Side-chain swaps in a minibinder against a Chitinophagaceae inorganic diphosphatase

Target sequence (possibly one domain of the enzyme): MDVVIETPKLSRQKYAFDKATKLFRLKKVLAPGLVFPFDFGFIPGTKGEDGDPLDILVLSEYQGFPGCIMDVRIVGCLQATQTTGGKRSYRNDRYIGILEQSSEYDRIMSLEELPDTLIDSIKLFFTTYLQAEGKSIQWEENLNARLAMEKLNGET

Starting binder: SAERVRKILFEISGKKEQFYIMPRNEREEYRALELILRGYIKMFPKELSEEDREKIERMIEELKRLRQ

Modelled complex:
């Protein structure tokens, strides 16, 4: 399926699609020294609780660019709620996909086939990234590929 | 250093954590490692013993001093 990359792997800064200009805007610079672990973007045609398309992290040995369209296989979902300083909790899930052209991850068909240490390191990145901005995230049960696709179809 | 932080977390968890950091200098490294350690405590509040939490807190304070 198509995924639009907003923030490339190893980026020190976060980009987002700006609907008004139809360009990618620099939204924030990460705390010094932090970098995104993989390409991060959205699944077009989906809608989360906040009205924006659903977030996805795309695993590969490659690096995209803001606006890059990738062909991605969904393998799971890292479920979470996020609390901002305003005390409201929001659903803040991150889908996990594999770039179809990836050789490193071409055998991975579901999230549980990835090393626990990789998944924990990804969660640690987002926990650290959000905490540096005064936000907290609470991780919930992960979804495997089948459950992630069922959830995604319900949000399309 | 990043190596020392990785070693202590390995002793606590038995797992090698990947840190997604690319510091340009030592000051950035110390700040980024401090943030990682704070995130680690947040992510594993029930899994950390009081002893292990205190080790992490001492390392956070050391990193803050080194950054000055």
């Amino acid at each position: 399926m198509d995924v639009v990359i907003e923030t490339p792997k190893l980026s020190r800064q976060k980009y987002a699609f700006d609907k008004a200009t139809k360009l990618f805007r620099l939204k924030k610079v990460l705390a010094p020294g932090l970098v995104f672990p993989f390409d991060f973007g959205f699944i077009p045609g989906t809608k989360g609780e906040d009205g924006d398309p659903l977030d996805i992290l795309v695993l590969s040995e490659y690096q995209g660019f803001p606006g890059c369209i990738m062909d991605v296989r969904i393998v799971g979902c890292l479920q979470a709620t996020q609390t901002t300083g305003g005390k409201r909790s929001y659903r803040n899930d991150r889908y996990i996909g594999i770039l179809e052209q990836s050789s490193e991850y071409d055998r991975i068909m579901s999230l549980e086939e990835l090393p626990d240490t990789l998944i924990d390191s990804i969660k640690l990145f987002f926990t650290t990234y959000l905490q540096a901005e005064g936000k907290s995230i609470q991780w919930e049960e992960n979804l495997n590929a089948r459950l992630a696709m069922e959830k995604l179809n319900g949000e399309t | 250093s990043a190596e020392r932080v990785r070693k202590i977390l390995f002793e606590i968890s038995g797992k090698k954590e990947q840190f997604y950091i690319m510091p340009r200098n030592e000051r950035e490294e110390y700040r980024a490692l401090e943030l990682i350690l704070r995130g680690y405590i947040k992510m594993f509040p029930k899994e950390l013993s009081e002893e292990d939490r205190e080790k992490i807190e001492r390392m956070i304070e050391e990193l803050k001093r080194l950054r000055q």

The site comprised a target helix spanning T117 to A132, nearby strand residues, and loops carrying L10, R12 and A31 to F38. The binder met it with a loop (K15 to R24) and its second helix (E28 to M43). All structures and binding effects here were computed, and however plausible, they remain predictions.

Each trial made swaps in the incumbent, the best binder so far, and was compared with it.

Trial 1 combined I36V and M43H in the second helix, and predicted binding deteriorated sharply. The shorter V36 only grazed target T128, while H43 traded methionine's contact with target D120 for W139. The loss of nonpolar bulk may have loosened the helix's fit.

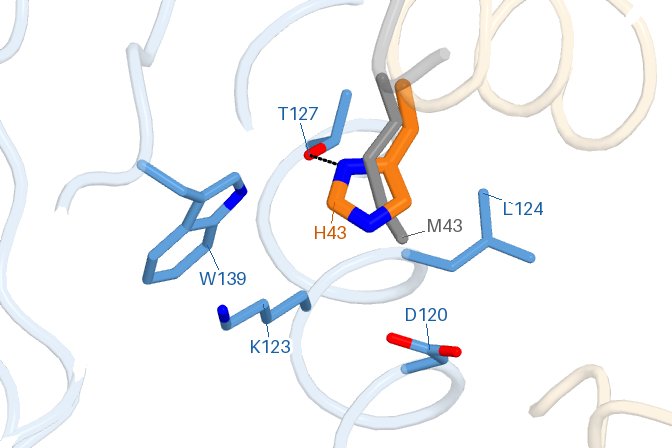
M43H near target D120, K123, L124 and W139, with the old side chain gray, the new one orange and target residues blue. Here and below, any dashes link polar atoms that lie close in one sampled model; the text goes by what most predictions agree on, which may be fewer bonds.

With P23S and I36R introduced in trial 2, predicted affinity fell steeply. Loop residue P23 had brushed target G33, and I36 had rested against target T128. The variant could not be placed reliably, so no contacts were available to explain the result.

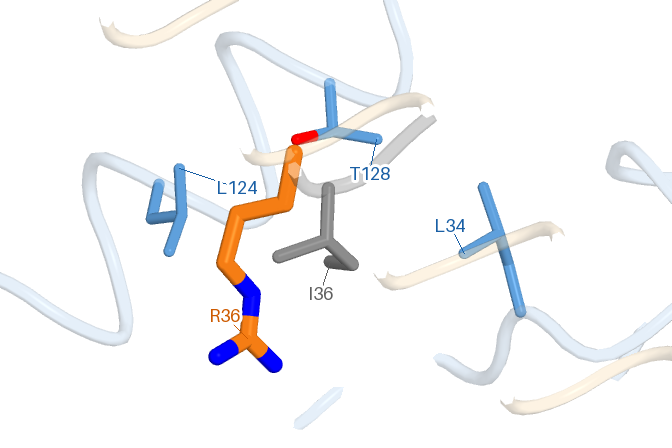
I36R laid onto the earlier pose, near target L34, L124 and T128.

Predicted affinity after Q18F and E28I, in trial 3, stood far below the incumbent's. F18 lay against target D120, S121 and L124, but the backbone hydrogen bond to S121 disappeared. I28 touched target G33 and gave up the salt bridge to R12. The new packing apparently did not repay these polar losses.

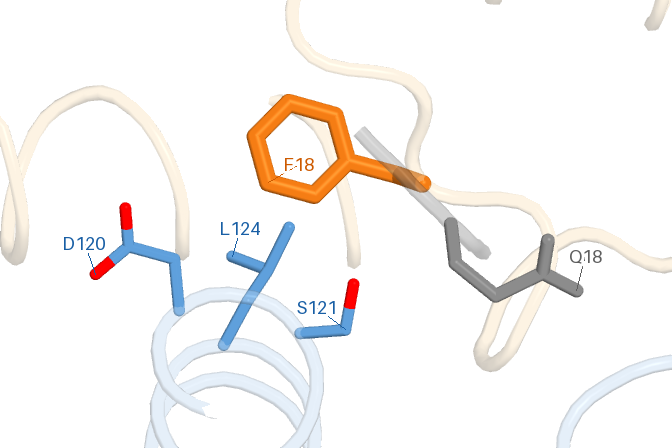
Q18F beside target D120, S121 and L124.

Computationally, the trial 4 binder carrying I21T and E28V bound much less favorably than the incumbent. I21 had contacted target G33, and E28 had paired with target R12. No reliable pose emerged, although valine, like isoleucine before it, could not supply that salt bridge.

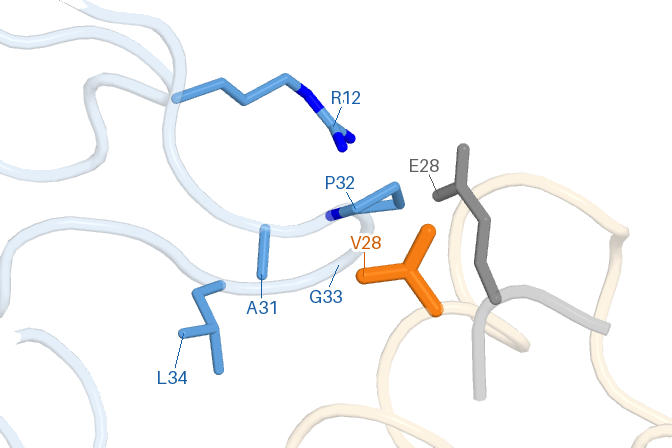
E28V laid onto the earlier pose, near target R12, P32 and G33.

In trial 5, I36N and R38Q brought a large deterioration in predicted binding. The binder adopted a different pose, with N36 leaving target T128 to meet L34 and F125 and hydrogen-bond to the V35 backbone. Position 38 lost its faint contact with target Q131. A polar residue at 36 may have disfavored the original arrangement.

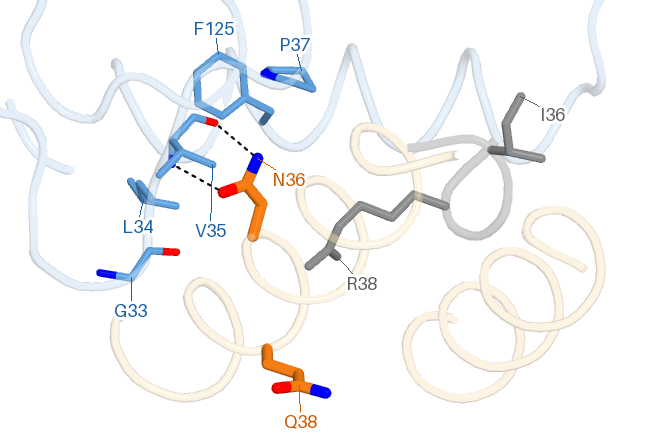
I36N and R38Q near target L34, V35 and F125, with the old binder laid onto the new pose.

With K16V and K42T introduced in trial 6, modelled affinity dropped heavily. Loop position 16 was marginal before and after. K42 had lain along target T127 and Q131, whereas the short threonine offered only a hydrogen bond to Q131. The pose shifted, and binder K15 lost target T117.

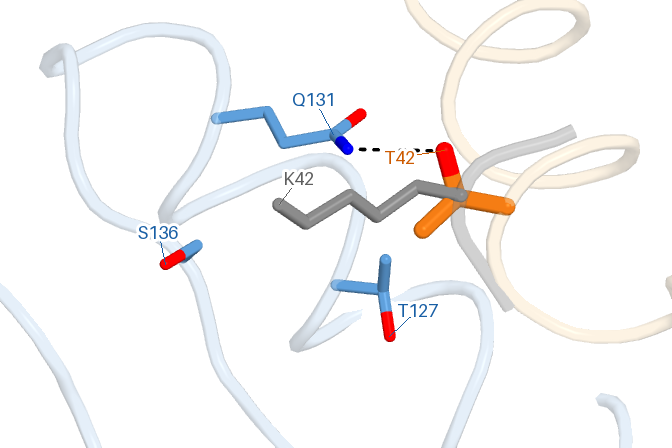
K42T beside target T127, Q131 and S136.

After R24D and K42T, in trial 7, predicted affinity again stood far below the incumbent's. D24 removed a positive charge near target R12 but also lost contact with it. T42 kept target T127 and hydrogen-bonded to Q131, while binder Y20 lost target P37 and S121. The recurrence cast suspicion on K42T without isolating it.

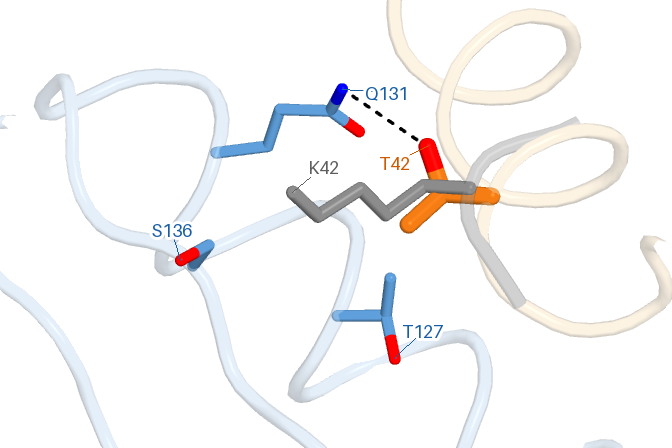
K42T with target T127, Q131 and S136.

Computationally, the trial 8 binder carrying the loop swaps E17F and Y20V bound more favorably than the incumbent, and replaced it. E17 had placed a negative charge near target D120; F17 instead covered D120, S121 and L124, plausibly exchanging repulsion for packing. V20 touched only target V35, forfeiting the backbone hydrogen bond there and tyrosine's contacts with P37, S121 and F125. Binder I36 now lay against target L124 instead of T128.

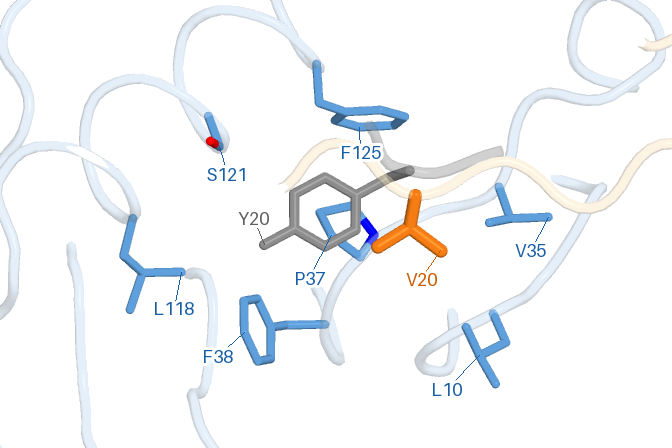
Y20V among target V35, P37, S121 and F125.

Trial 9 paired I36Q with M43Y, and predicted binding deteriorated greatly. Q36 only skimmed target L124. Y43 hydrogen-bonded to target D120 and reached T127 and W139, but left L124. Both swaps thus uncovered the same leucine, a likely cost.

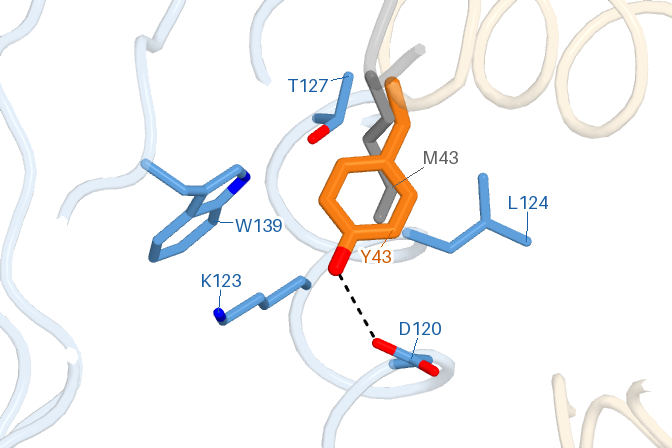
M43Y among target D120, K123, L124, T127 and W139.

With Q18P and K42E introduced in trial 10, predicted affinity fell. P18 touched target T117 and S121 but lost L118 and the backbone hydrogen bond to S121. E42 retained target T127 and S136 and hydrogen-bonded to Q131. Proline's constraint on the loop or the charge reversal could have been responsible.

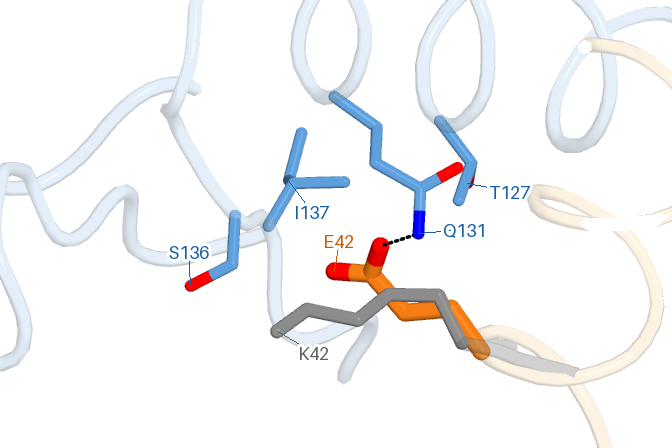
K42E beside target T127, Q131 and S136.

Expected affinity after K15F and I36E, in trial 11, was far lower than the incumbent's, and no dependable pose was found. Phenylalanine could not reproduce K15's salt bridge to target D120, and glutamate put a charge where I36 had met target L124. Either might have been costly.

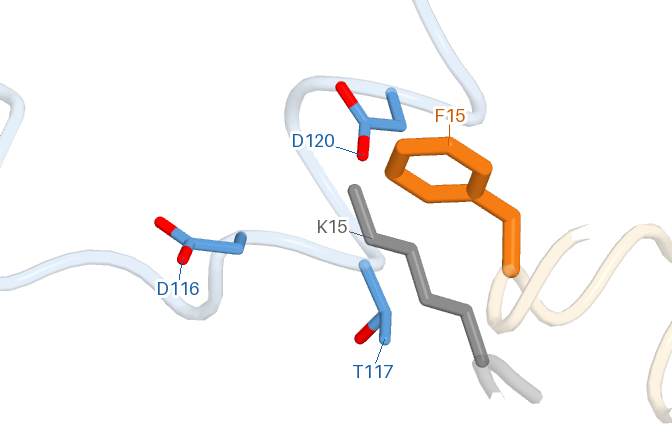
K15F laid onto the earlier pose, near target D116, T117 and D120.

In trial 12, the binder carrying Q18Y and M22Q was computed to bind less favorably than the incumbent. Y18 kept its contacts and added packing against target T117 and S121. Q22 preserved the backbone hydrogen bonds to target R12 and G33 but lost L10 and V35, suggesting that this patch preferred a nonpolar side chain.

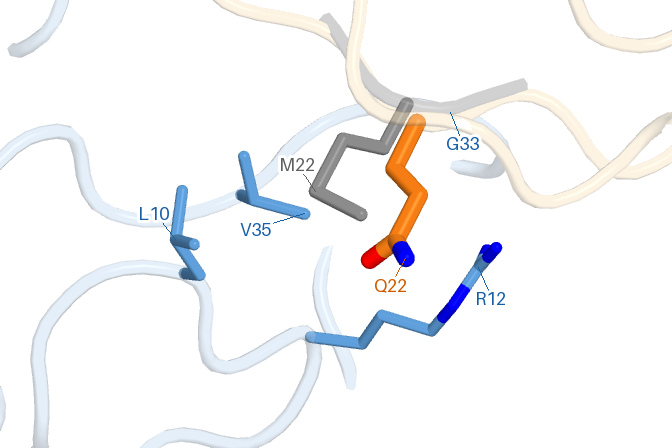
M22Q among target L10, R12, G33 and V35.

Under Q18E and R24E, in trial 13, predicted binding held steady, and the incumbent stayed. E18 kept the backbone hydrogen bond to target S121 but lost L118. E24 formed no lasting contact, despite a charge complementary to target R12. Neither original side chain appeared essential, though opposing effects could have cancelled.

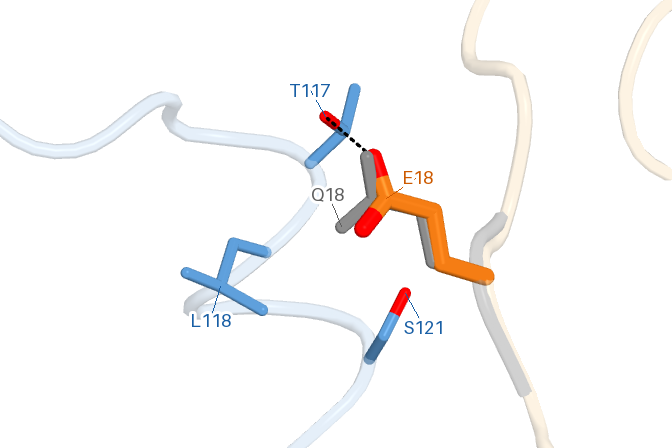
Q18E beside target T117, L118 and S121.

With R38Q and M43Y introduced in trial 14, modelled affinity declined. Position 38 stayed at the fringe of target Q131, and Y43 again gained target D120, T127 and W139 while leaving L124. Binder I36 also lost L124, and G39 lost its hydrogen bond to Q131, so tyrosine may have unsettled the helix.

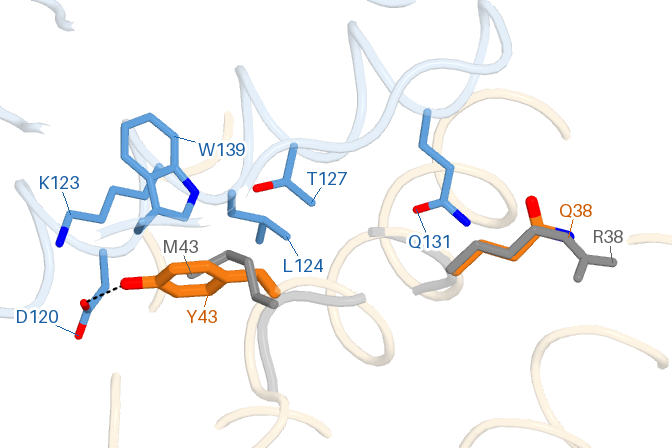
M43Y and R38Q with target D120, K123, L124, Q131 and W139.

Predicted affinity after I36S and R38S, in trial 15, stood far below the incumbent's. Small, polar S36 scarcely reached target L124, and binder L35 lost target A132. Since position 38 remained peripheral, lost packing at 36 was the likelier cause.

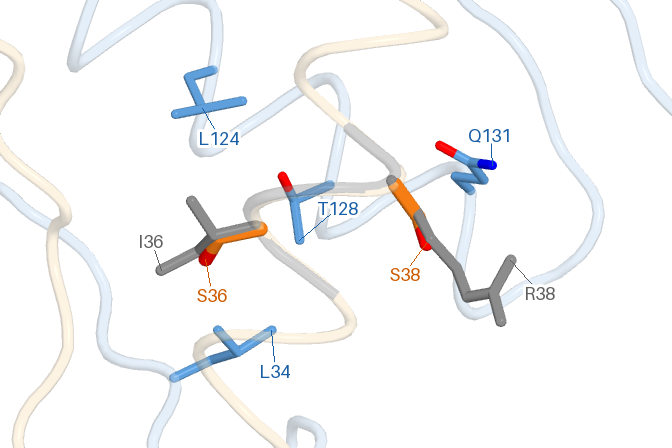
I36S and R38S near target L34, L124, T128 and Q131.

Computationally, the trial 16 binder carrying V20Y and R38K bound more favorably, and became the incumbent. The restored tyrosine regained target P37, S121 and F125, together with the backbone hydrogen bond to V35. K38, like arginine, only brushed target Q131. The contacts pointed to Y20, implying that trial 8 had gained despite Y20V.

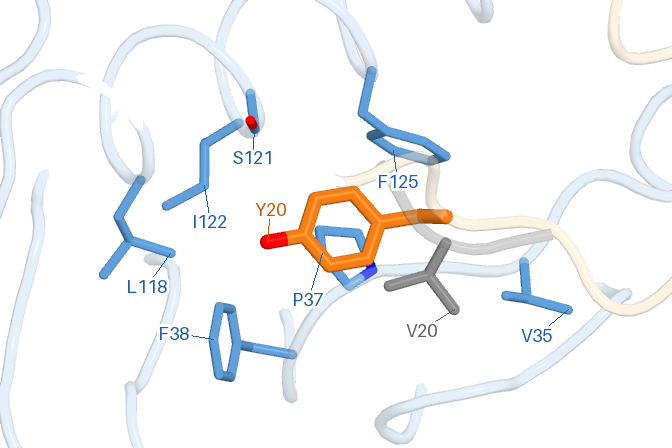
V20Y among target V35, P37, S121 and F125.

Trial 17 joined K15P with Y40W, and predicted binding deteriorated severely. P15 lost both target T117 and the salt bridge to D120. On the helix, W40 pressed against target L124, which tyrosine had only grazed, while binder I36 moved from L124 to T128. The missing salt bridge, a stiffer loop or crowding could each have contributed.

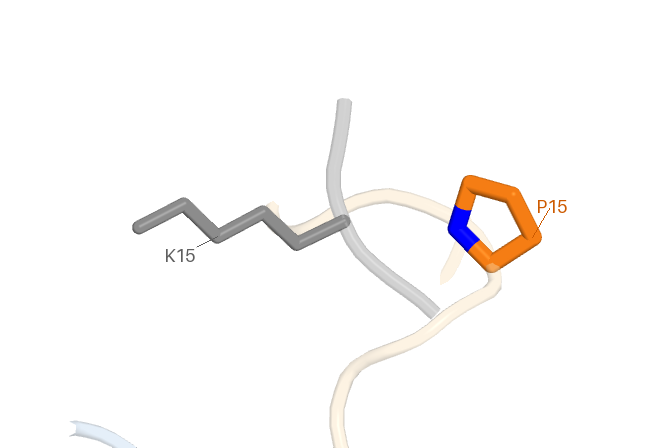
K15P with the old binder laid onto the new pose and no target residue close enough to draw.

With F17A and R31Y introduced in trial 18, predicted affinity fell. Alanine relinquished target D120, S121 and L124, and the hydrogen bonds from binder Q18 and Y20 vanished. Y31 gave a previously unengaged helix position contact with target P32. The result suggested that F17 contributed packing beyond merely removing a charge.

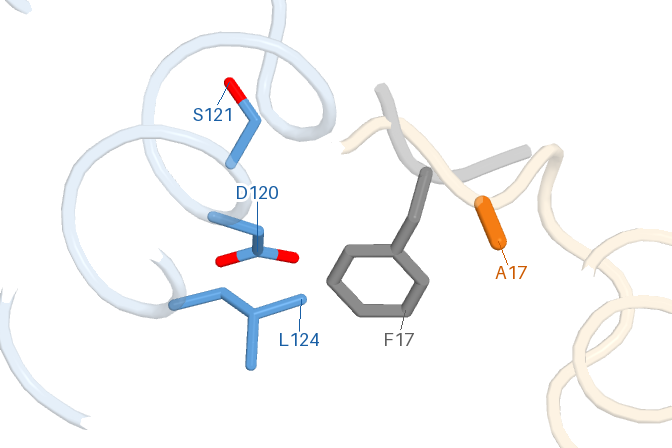
F17A beside target D120, S121 and L124.

Predicted affinity after K38Y and K42L, in trial 19, stood about level with the incumbent's, and neither swap was kept. Y38 remained peripheral. L42 held target Q131 but lost T127, and binder G39 lost its hydrogen bond to Q131. A positive charge at 42 therefore seemed dispensable.

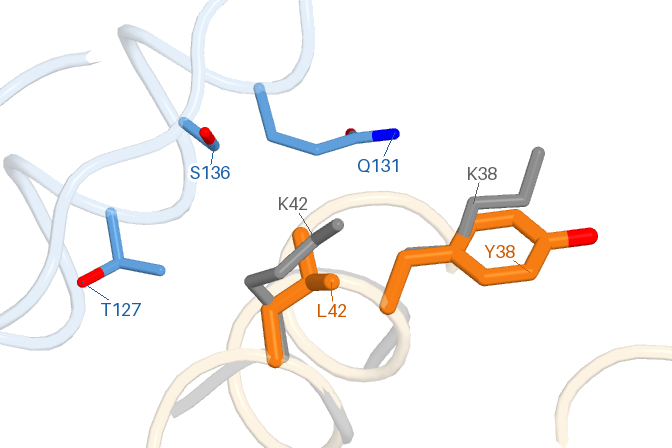
K42L and K38Y near target T127, Q131 and S136.

The best design overall came from trial 16: SAERVRKILFEISGKKFQFYIMPRNEREEYRALELILKGYIKMFPKELSEEDREKIERMIEELKRLRQ

It differed from the start only by E17F and R38K, had a confidently modelled interface, and was predicted to bind far better. The contacts favored E17F as the main cause, although no swap was tested alone.

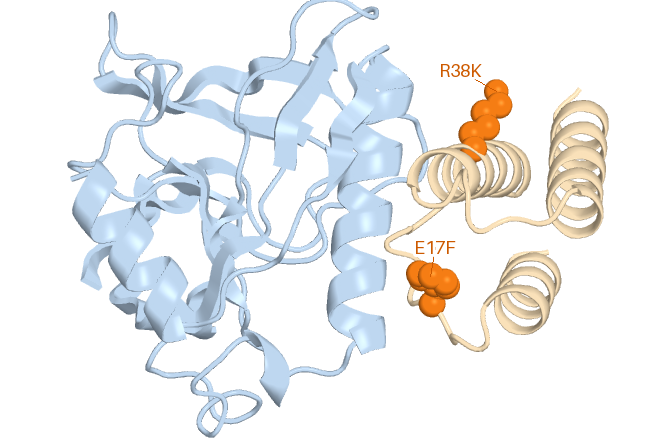
The final complex, with the target pale blue, the binder pale orange, and the E17F and R38K side chains as orange spheres.

Within that limit, the predictions favored a binder loop with aromatic side chains at 17, over target D120, S121 and L124, and at 20, against P37 and F125. They also favored nonpolar M22 against target L10 and V35, salt bridges from K15 to target D120 and from E28 to target R12, and backbone hydrogen bonds at binder positions 18, 20 and 22.

On the binder helix, they favored nonpolar I36 and M43 around target L124, with lysine or leucine at 42 against Q131. Binder positions 24 and 38 appeared more tolerant. The changes to avoid were smaller, polar or charged residues at 36, histidine or tyrosine at 43, threonine at 42, proline at 15 or 18, and loss of either salt bridge.